# Mutating a nanobody against a Pseudomonas saxonica DUF5629 protein

The target was the DUF5629 domain-containing protein from Pseudomonas saxonica.

Target sequence: MSESNQTLRATLETSDMVVIDGLYAFDFSMDEKGLFIIAMEGRVEKRWNFTAAQIEAAVFNDQLQSWLLNGDAGEHRLVCSNAFTGNNNDEESEVADEA

Starting nanobody, numbered sequentially along the chain: DVQLVESGGGLVQPGGSLRLSCAASGDGDLIHIYGWYRQAPGKQRELVATIKKDGSARYADSVKGRFTISRDNAKNTVYLQMNSLRPEDTAVYYCNAGRREGGRIDDIYWGQGTLVTVSS

A model of the two together, with the target as the first chain:
Amino acid sequence: MSESNQTLRATLETSDMVVIDGLYAFDFSMDEKGLFIIAMEGRVEKRWNFTAAQIEAAVFNDQLQSWLLNGDAGEHRLVCSNAFTGNNNDEESEVADEA
Amino acid sequence: DVQLVESGGGLVQPGGSLRLSCAASGDGDLIHIYGWYRQAPGKQRELVATIKKDGSARYADSVKGRFTISRDNAKNTVYLQMNSLRPEDTAVYYCNAGRREGGRIDDIYWGQGTLVTVSS
């Protein structure tokens, strides 16, 4: 089993916020059937549904610092924010001031 | 239906604090999630913070650590405590609310907005 094997599902379980295609989610929820995301682009409601299989197929792109997730309408970029950005266990966090 | 009324906007100095309120009337018991959005001049309306019925809160990165969202479910009211205000926080602030039926947010309601101006 890989020591650094992270999944989108595990990441989402510890995430405070999800940004999908540059939009902060109004709400997101995940269950056995998949991931539901709703965001507001201005006044327009945007909704996404991803199946469990689509979630499990997601890959993390280190250069973009985001997950690449294929849905029914194409590829989407997810940025998951949390209180722990995934580097506090291995060493000190990144330099806090790099934005 | 749900009607939302924001209050508490005004003029405040940089570094100052302001508390916004948003009262929901109508079927407020069905509100699963409240949000605060803001629209600065010439910009799109953007998310500031959300809070679910269980009290779990989420924030845009630009306000994390400075703003606190809270809700009083008995009063069907959501609040935004804004500290360490900066000129770039100047915007019309909108409350919204999401009603859940069938396990998903099905309707979203918006308030009319309250103006916050951060200027010396």
């Amino acid at each position: 089993m890989s020591e650094s094997n992270q999944t989108l599902r595990a990441t989402l379980e510890t995430s405070d916020m999800v940004v999908i295609d540059g939009l902060y989610a109004f709400d997101f929820s995940m269950d056995e059937k998949g991931l539901f995301i709703i965001a507001m682009e201005g006044r327009v409601e945007k909704r996404w549904n991803f199946t469990a299989a689509q979630i499990e197929a997601a890959v993390f792109n280190d250069q973009l610092q985001s997950w690449l997730l294929n849905g029914d309408a194409g590829e989407h970029r997810l940025v998951c924010s949390n209180a722990f950005t995934g580097n506090n266990n291995d060493e000190e966090s990144e330099v806090a001031d790099e934005a | 239906d749900v009607q939302l009324v924001e209050s508490g906007g005004g003029l405040v100095q940089p570094g100052g604090s302001l508390r916004l309120s948003c009262a929901a009337s109508g079927d407020g018991d069905l509100i699963h999630i409240y949000g605060w959005y803001r629209q600065a001049p010439g910009k799109q309306r953007e998310l500031v913070a959300t809070i679910k019925k269980d009290g779990s809160a989420r924030y845009a990165d630009s306000v994390k650590g400075r703003f606190t969202i809270s809700r009083d479910n008995a009063k069907n009211t959501v609040y935004l405590q804004m500290n360490s205000l900066r000129p770039e926080d100047t915007a019309v602030y909108y409350c919204n609310a999401g009603r859940r039926e069938g396990g998903r947010i099905d309707d979203i309601y918006w308030g009319q907005g309250t103006l916050v101006t951060v200027s010396s």

Every structure and outcome here reflects how a prediction model saw the interface, and none was measured at the bench.

## R58V/I105F/I108K

The mutant R58V/I105F/I108K was far inferior to the starting design by the score. In CDR2, Arg58 had formed a salt bridge with target Asp27 and a hydrogen bond to the backbone of target Asp16. In CDR3, Ile105 had made a backbone hydrogen bond to target Arg47, while Ile108 lay against target Phe26, Met40 and Glu45. The mutant could not be placed reliably, and no single mutation could be blamed.

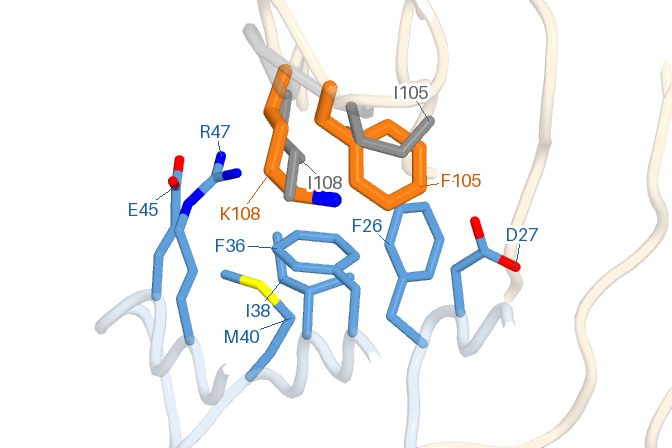
I105F and I108K are overlaid on the earlier pose near target Phe26, Met40 and Arg47, with old side chains gray, new ones orange and target residues blue. Here and below, any dashes link polar atoms that lie close in one sampled model; a bond that most other predictions lack is treated as absent in the text.

## I108S

On its own, I108S proved far inferior to the incumbent, still the starting design. No dependable pose emerged. Serine is small and polar, so it probably could not cover target Phe26 and Met40 as isoleucine had.

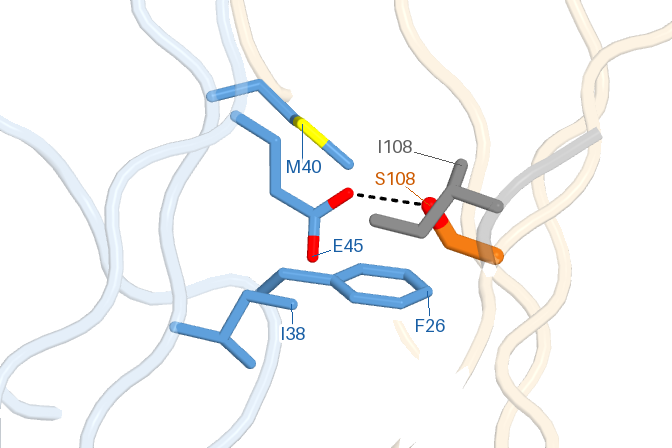
I108S is shown beside target Phe26, Ile38, Met40 and Glu45.

## T50S/R58Q/Y59H

By the score, T50S/R58Q/Y59H was inferior. Binder Ser50 only grazed target Phe26, against which threonine had packed. Gln58 kept contact with target Met17 and hydrogen-bonded to the backbone of target Ala25, but lost arginine's other contacts, while His59 remained peripheral. The nanobody also shifted, and its Ile108 came off target Met40. Thinner hydrophobic packing plausibly contributed to the decline.

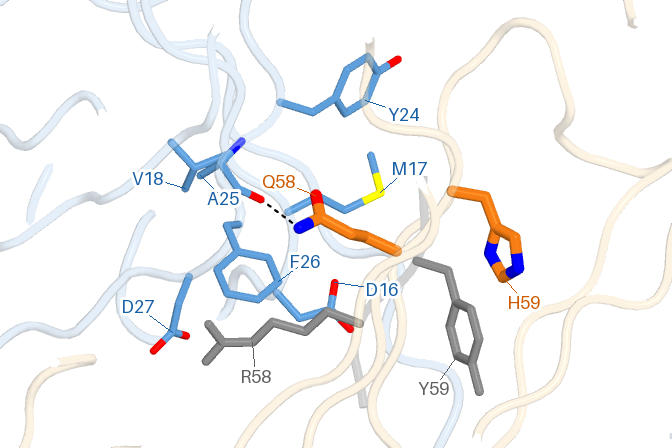
R58Q and Y59H appear with target Asp16, Met17, Tyr24, Ala25 and Asp27.

## T50F/R58Y/I105E

The combination T50F/R58Y/I105E came out far inferior. With no trustworthy pose, the cause was a matter of inference. Phenylalanine may have been too large for the place Thr50 occupied against target Phe26, or binder Glu105 may have brought an unwelcome charge near target Asp27.

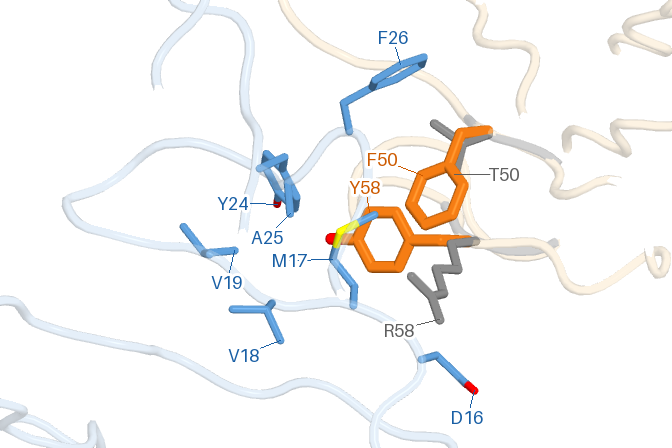
R58Y and T50F are laid onto the earlier pose beside target Asp16, Met17, Tyr24 and Phe26.

## I33M/Y34F/I108E

I33M/Y34F/I108E was far inferior to the incumbent. In CDR1, Ile33 had rested on target Phe26 and Asp27, while Tyr34 only brushed Phe26. The mutant had no settled placement. Given the serine result, a carboxylate at binder position 108 was a natural suspect, although the CDR1 mutations could also have mattered.

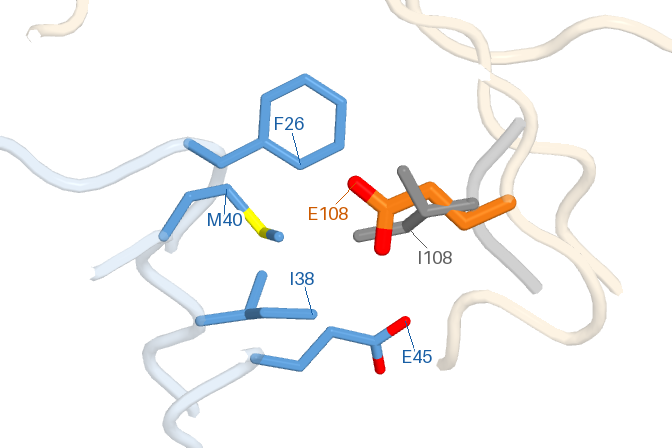
I108E is superimposed on the earlier pose among target Phe26, Ile38, Met40 and Glu45.

## G98V

The single mutation G98V gave a far inferior design by the score. Gly98 in CDR3 had made only glancing contact with target Phe26, yet valine left the pose uncertain. There may have been no room for a side chain, or the loop may have needed a backbone conformation that favors glycine.

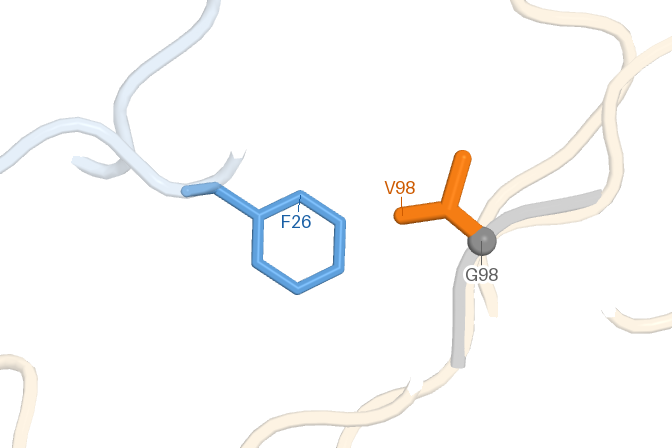
G98V is shown next to target Phe26.

## I105V/D106Y/I108V

The mutant I105V/D106Y/I108V was superior by the score and became the incumbent. Binder Val105 kept the backbone hydrogen bond to target Arg47 and added packing against target Asp27 and Ile38. Tyr106 made its own backbone hydrogen bond to that arginine, which aspartate had scarcely reached. Val108 stayed on target Met40 and Glu45, though no longer on Phe26.

The smaller, still hydrophobic valines may have let CDR3 settle more closely along the target's strands, but the three mutations could only be credited together.

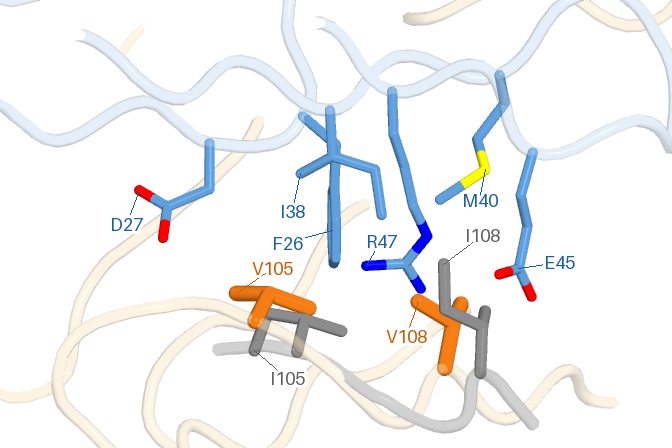
I105V and I108V appear with target Phe26, Asp27, Ile38, Met40, Glu45 and Arg47.

## R100Y

Added to that design, R100Y was superior and was carried forward. Arg100 in CDR3 had formed a salt bridge with target Asp27, whereas tyrosine both hydrogen-bonded to that residue and packed against it. Binder Lys52 regained a salt bridge to Asp27 that had lapsed since the starting design, and Val105 reached target Phe26. Binder Gly103 lost a backbone hydrogen bond to target Ser29. Removing one positive charge may have made it easier for the lysine to pair with the carboxylate.

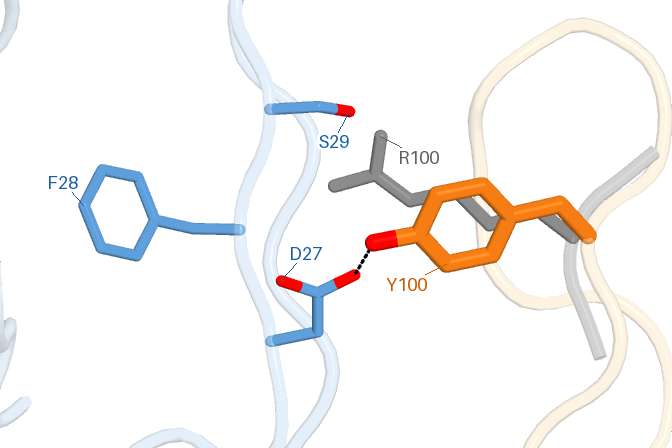
R100Y is shown with target Asp27, Phe28 and Ser29.

## R58A

By the score, R58A was superior, and it joined the incumbent. By this stage binder Arg58 no longer had its original salt bridge to target Asp27. Alanine preserved the packing on target Asp16 and Met17, giving up the hydrogen bond to the Asp16 backbone. No new contact explained the gain, though a long, flexible cation may have cost more than that bond returned.

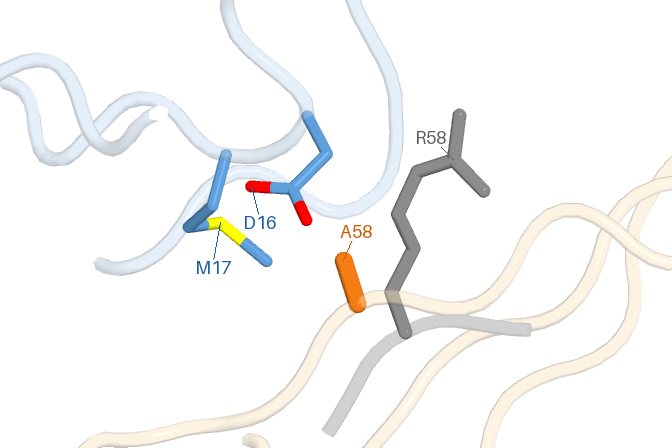
R58A appears beside target Asp16 and Met17.

## G35E/T50N/K52R

Against the updated incumbent, G35E/T50N/K52R was far inferior. Binder Gly35 had skimmed target Phe26, Thr50 had packed on it, and Lys52 had paired with target Asp27. No credible pose remained. Arginine preserved the charge, so suspicion fell more on the polar groups introduced near the aromatic ring, but none of the three was tested alone.

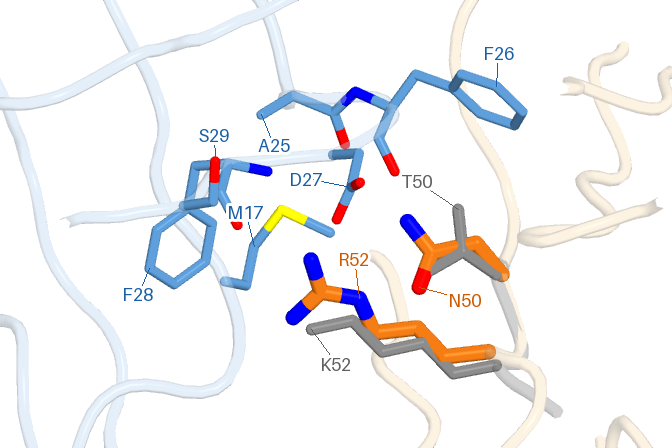
K52R and T50N are overlaid on the earlier pose near target Phe26, Asp27 and Phe28.

## Y59I

The CDR2 mutation Y59I was inferior by the score. Tyrosine had lightly touched target Met17 and Tyr24, whereas isoleucine grazed target Ala83 in a shifted pose. Binder Leu47 gained packing on target Met17, as did binder Lys64 on target Ala83. These additions did not explain the decline, which suggested that Tyr59 had helped maintain a more favorable orientation.

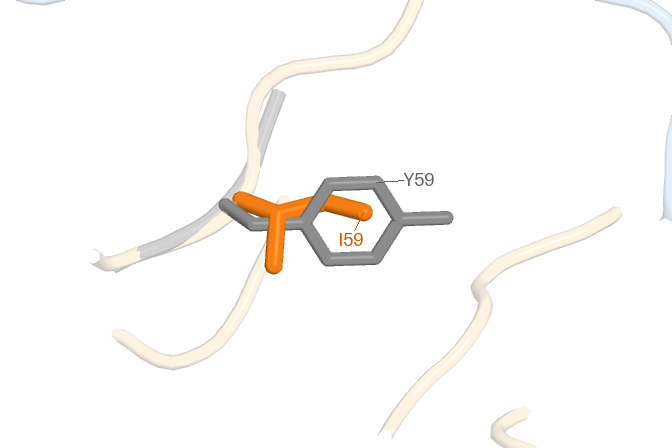
Y59I is shown with the old binder laid onto the new pose and no target residue close enough to draw.

## I33L/Y106R/V108Y

With I33L/Y106R/V108Y, the design was far inferior to the incumbent. Its placement was too uncertain to interpret. Binder Tyr108 may have crowded target Met40 and Glu45, Arg106 may have been repelled by target Arg47, and Leu33 may have fitted target Phe26 less well than isoleucine.

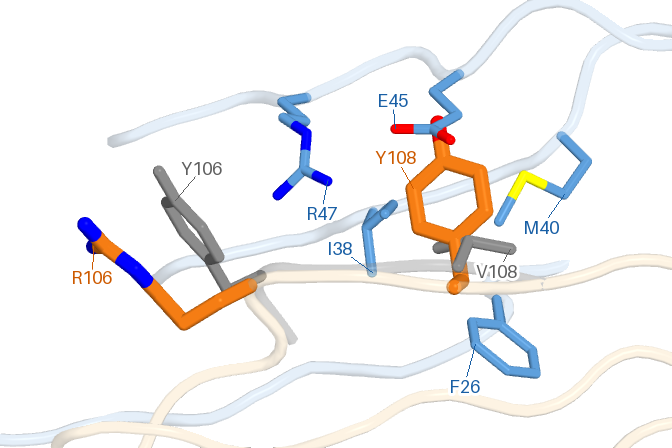
V108Y and Y106R are superimposed on the earlier pose near target Met40, Glu45 and Arg47.

## K53R/E101A/Y106D

The score left K53R/E101A/Y106D about level with the incumbent, and the mutant was not kept. Binder positions 53 and 101 had no persistent target contact before or after. Asp106 retained the hydrogen bond to target Arg47, consistent with a backbone interaction that did not require tyrosine.

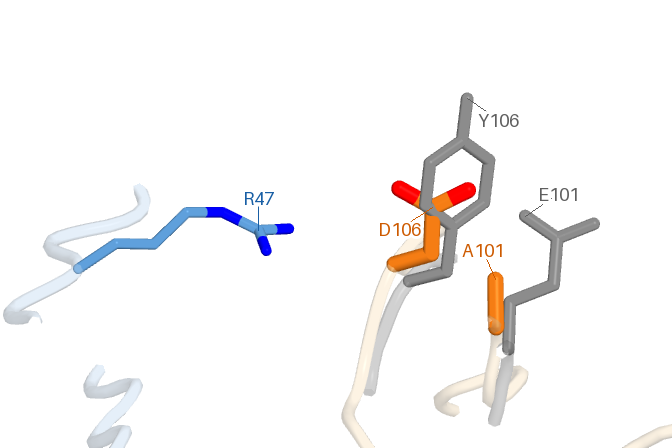
Y106D and E101A appear with target Arg47.

## D29S/H32D/Y106D

D29S/H32D/Y106D was roughly equivalent by the score, so the incumbent stood. Neither CDR1 position engaged the target steadily, and the backbone bond from binder residue 106 to target Arg47 again survived. This second neutral reversion hinted that the earlier CDR3 gain owed more to the valines than to the tyrosine.

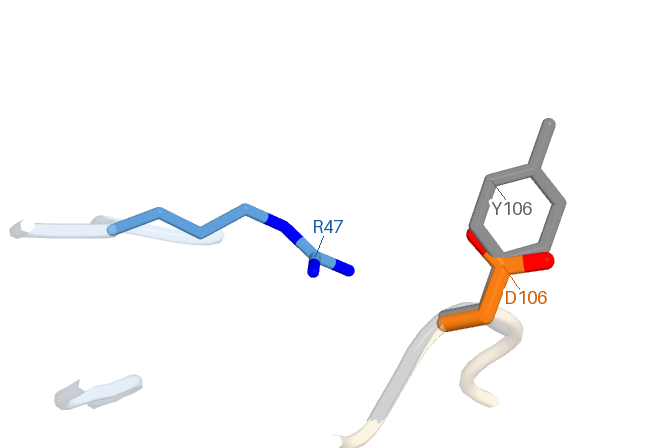
Y106D is shown near target Arg47, with the old binder laid onto the new pose.

## Y34N/A57P/G98R

The mutant Y34N/A57P/G98R turned out far inferior. Binder Tyr34 and Gly98 had been at the fringe of target Phe26, and Ala57 at the fringe of target Asp16. The lack of a reliable pose echoed G98V, although proline or the loss of the tyrosine ring could also have disturbed the nanobody's own structure.

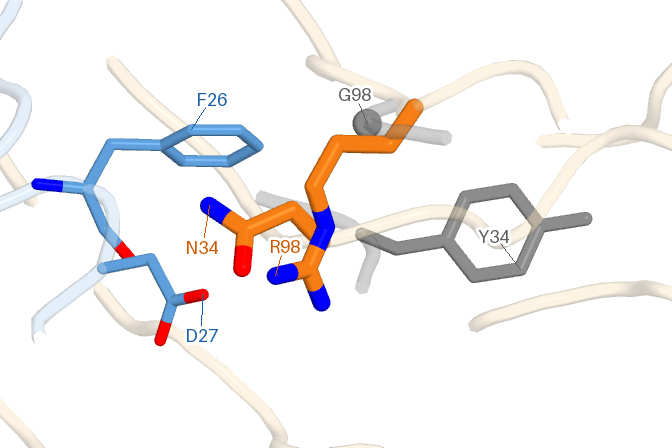
G98R and Y34N are laid onto the earlier pose beside target Phe26 and Asp27.

## I33H

By the score, I33H was far inferior. Binder His33 still lay against target Phe26 and Asp27 and even added a hydrogen bond to Asp27, but binder Lys52 lost its salt bridge there. Histidine may have displaced a more valuable partner while offering a less hydrophobic surface to the ring.

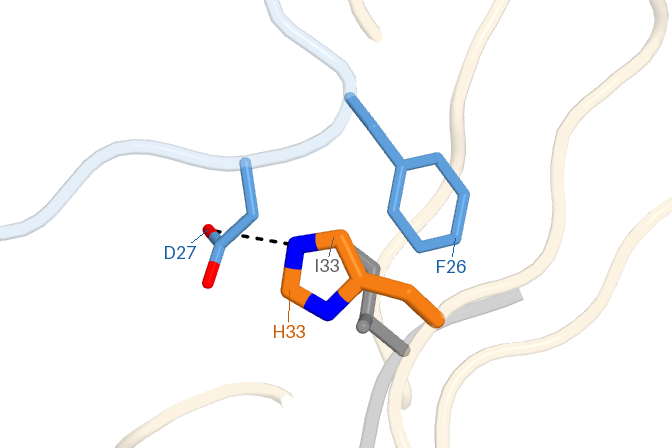
I33H is shown against target Phe26 and Asp27.

## The design with R58A/R100Y/I105V/D106Y/I108V

The best design carried R58A/R100Y/I105V/D106Y/I108V. It was far superior to the start by the score, and its interface was predicted with confidence.

Final sequence: DVQLVESGGGLVQPGGSLRLSCAASGDGDLIHIYGWYRQAPGKQRELVATIKKDGSAAYADSVKGRFTISRDNAKNTVYLQMNSLRPEDTAVYYCNAGRYEGGRVYDVYWGQGTLVTVSS

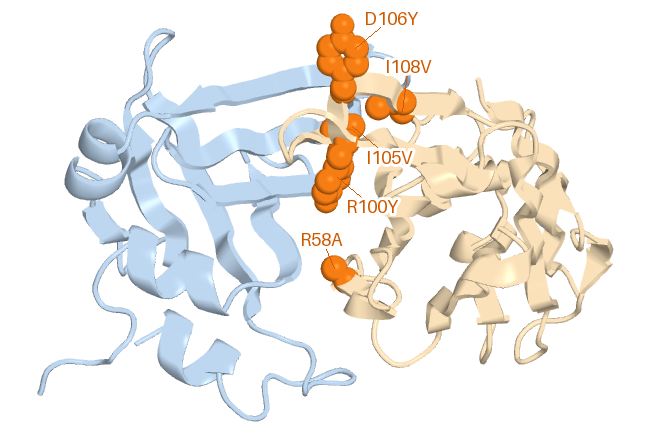
The whole final complex is shown with the target pale blue, the binder pale orange and the side chains that differ from the start as orange spheres.

## What the predictions favored

The predictions favored a close, largely nonpolar cover for target Phe26 and Met40. Binder Ile33, Tyr37, Thr50, Asn96 and Val105 surrounded the ring, while Tyr37, Val108 and Trp110 met the methionine. Modest, branched hydrophobic side chains suited positions 33, 105 and 108, and position 98 did best as glycine.

Target Asp27 was best served by a salt bridge from binder Lys52 and a neutral hydrogen bond from Tyr100, while alanine sufficed at position 58. Binder residues 105 and 106 held target Arg47 through backbone bonds, with either tyrosine or aspartate acceptable at 106. The contacts of binder Leu47, Ala60 and Asp61 with target Tyr24, and of binder Arg104 with target Phe36 and Asn49, persisted but were never probed.

The predictions argued most directly against serine at binder position 108, valine at 98, histidine at 33 and isoleucine at 59. Charged or bulky residues at 108 and replacements for Thr50 also looked unfavorable, although they appeared only alongside other mutations.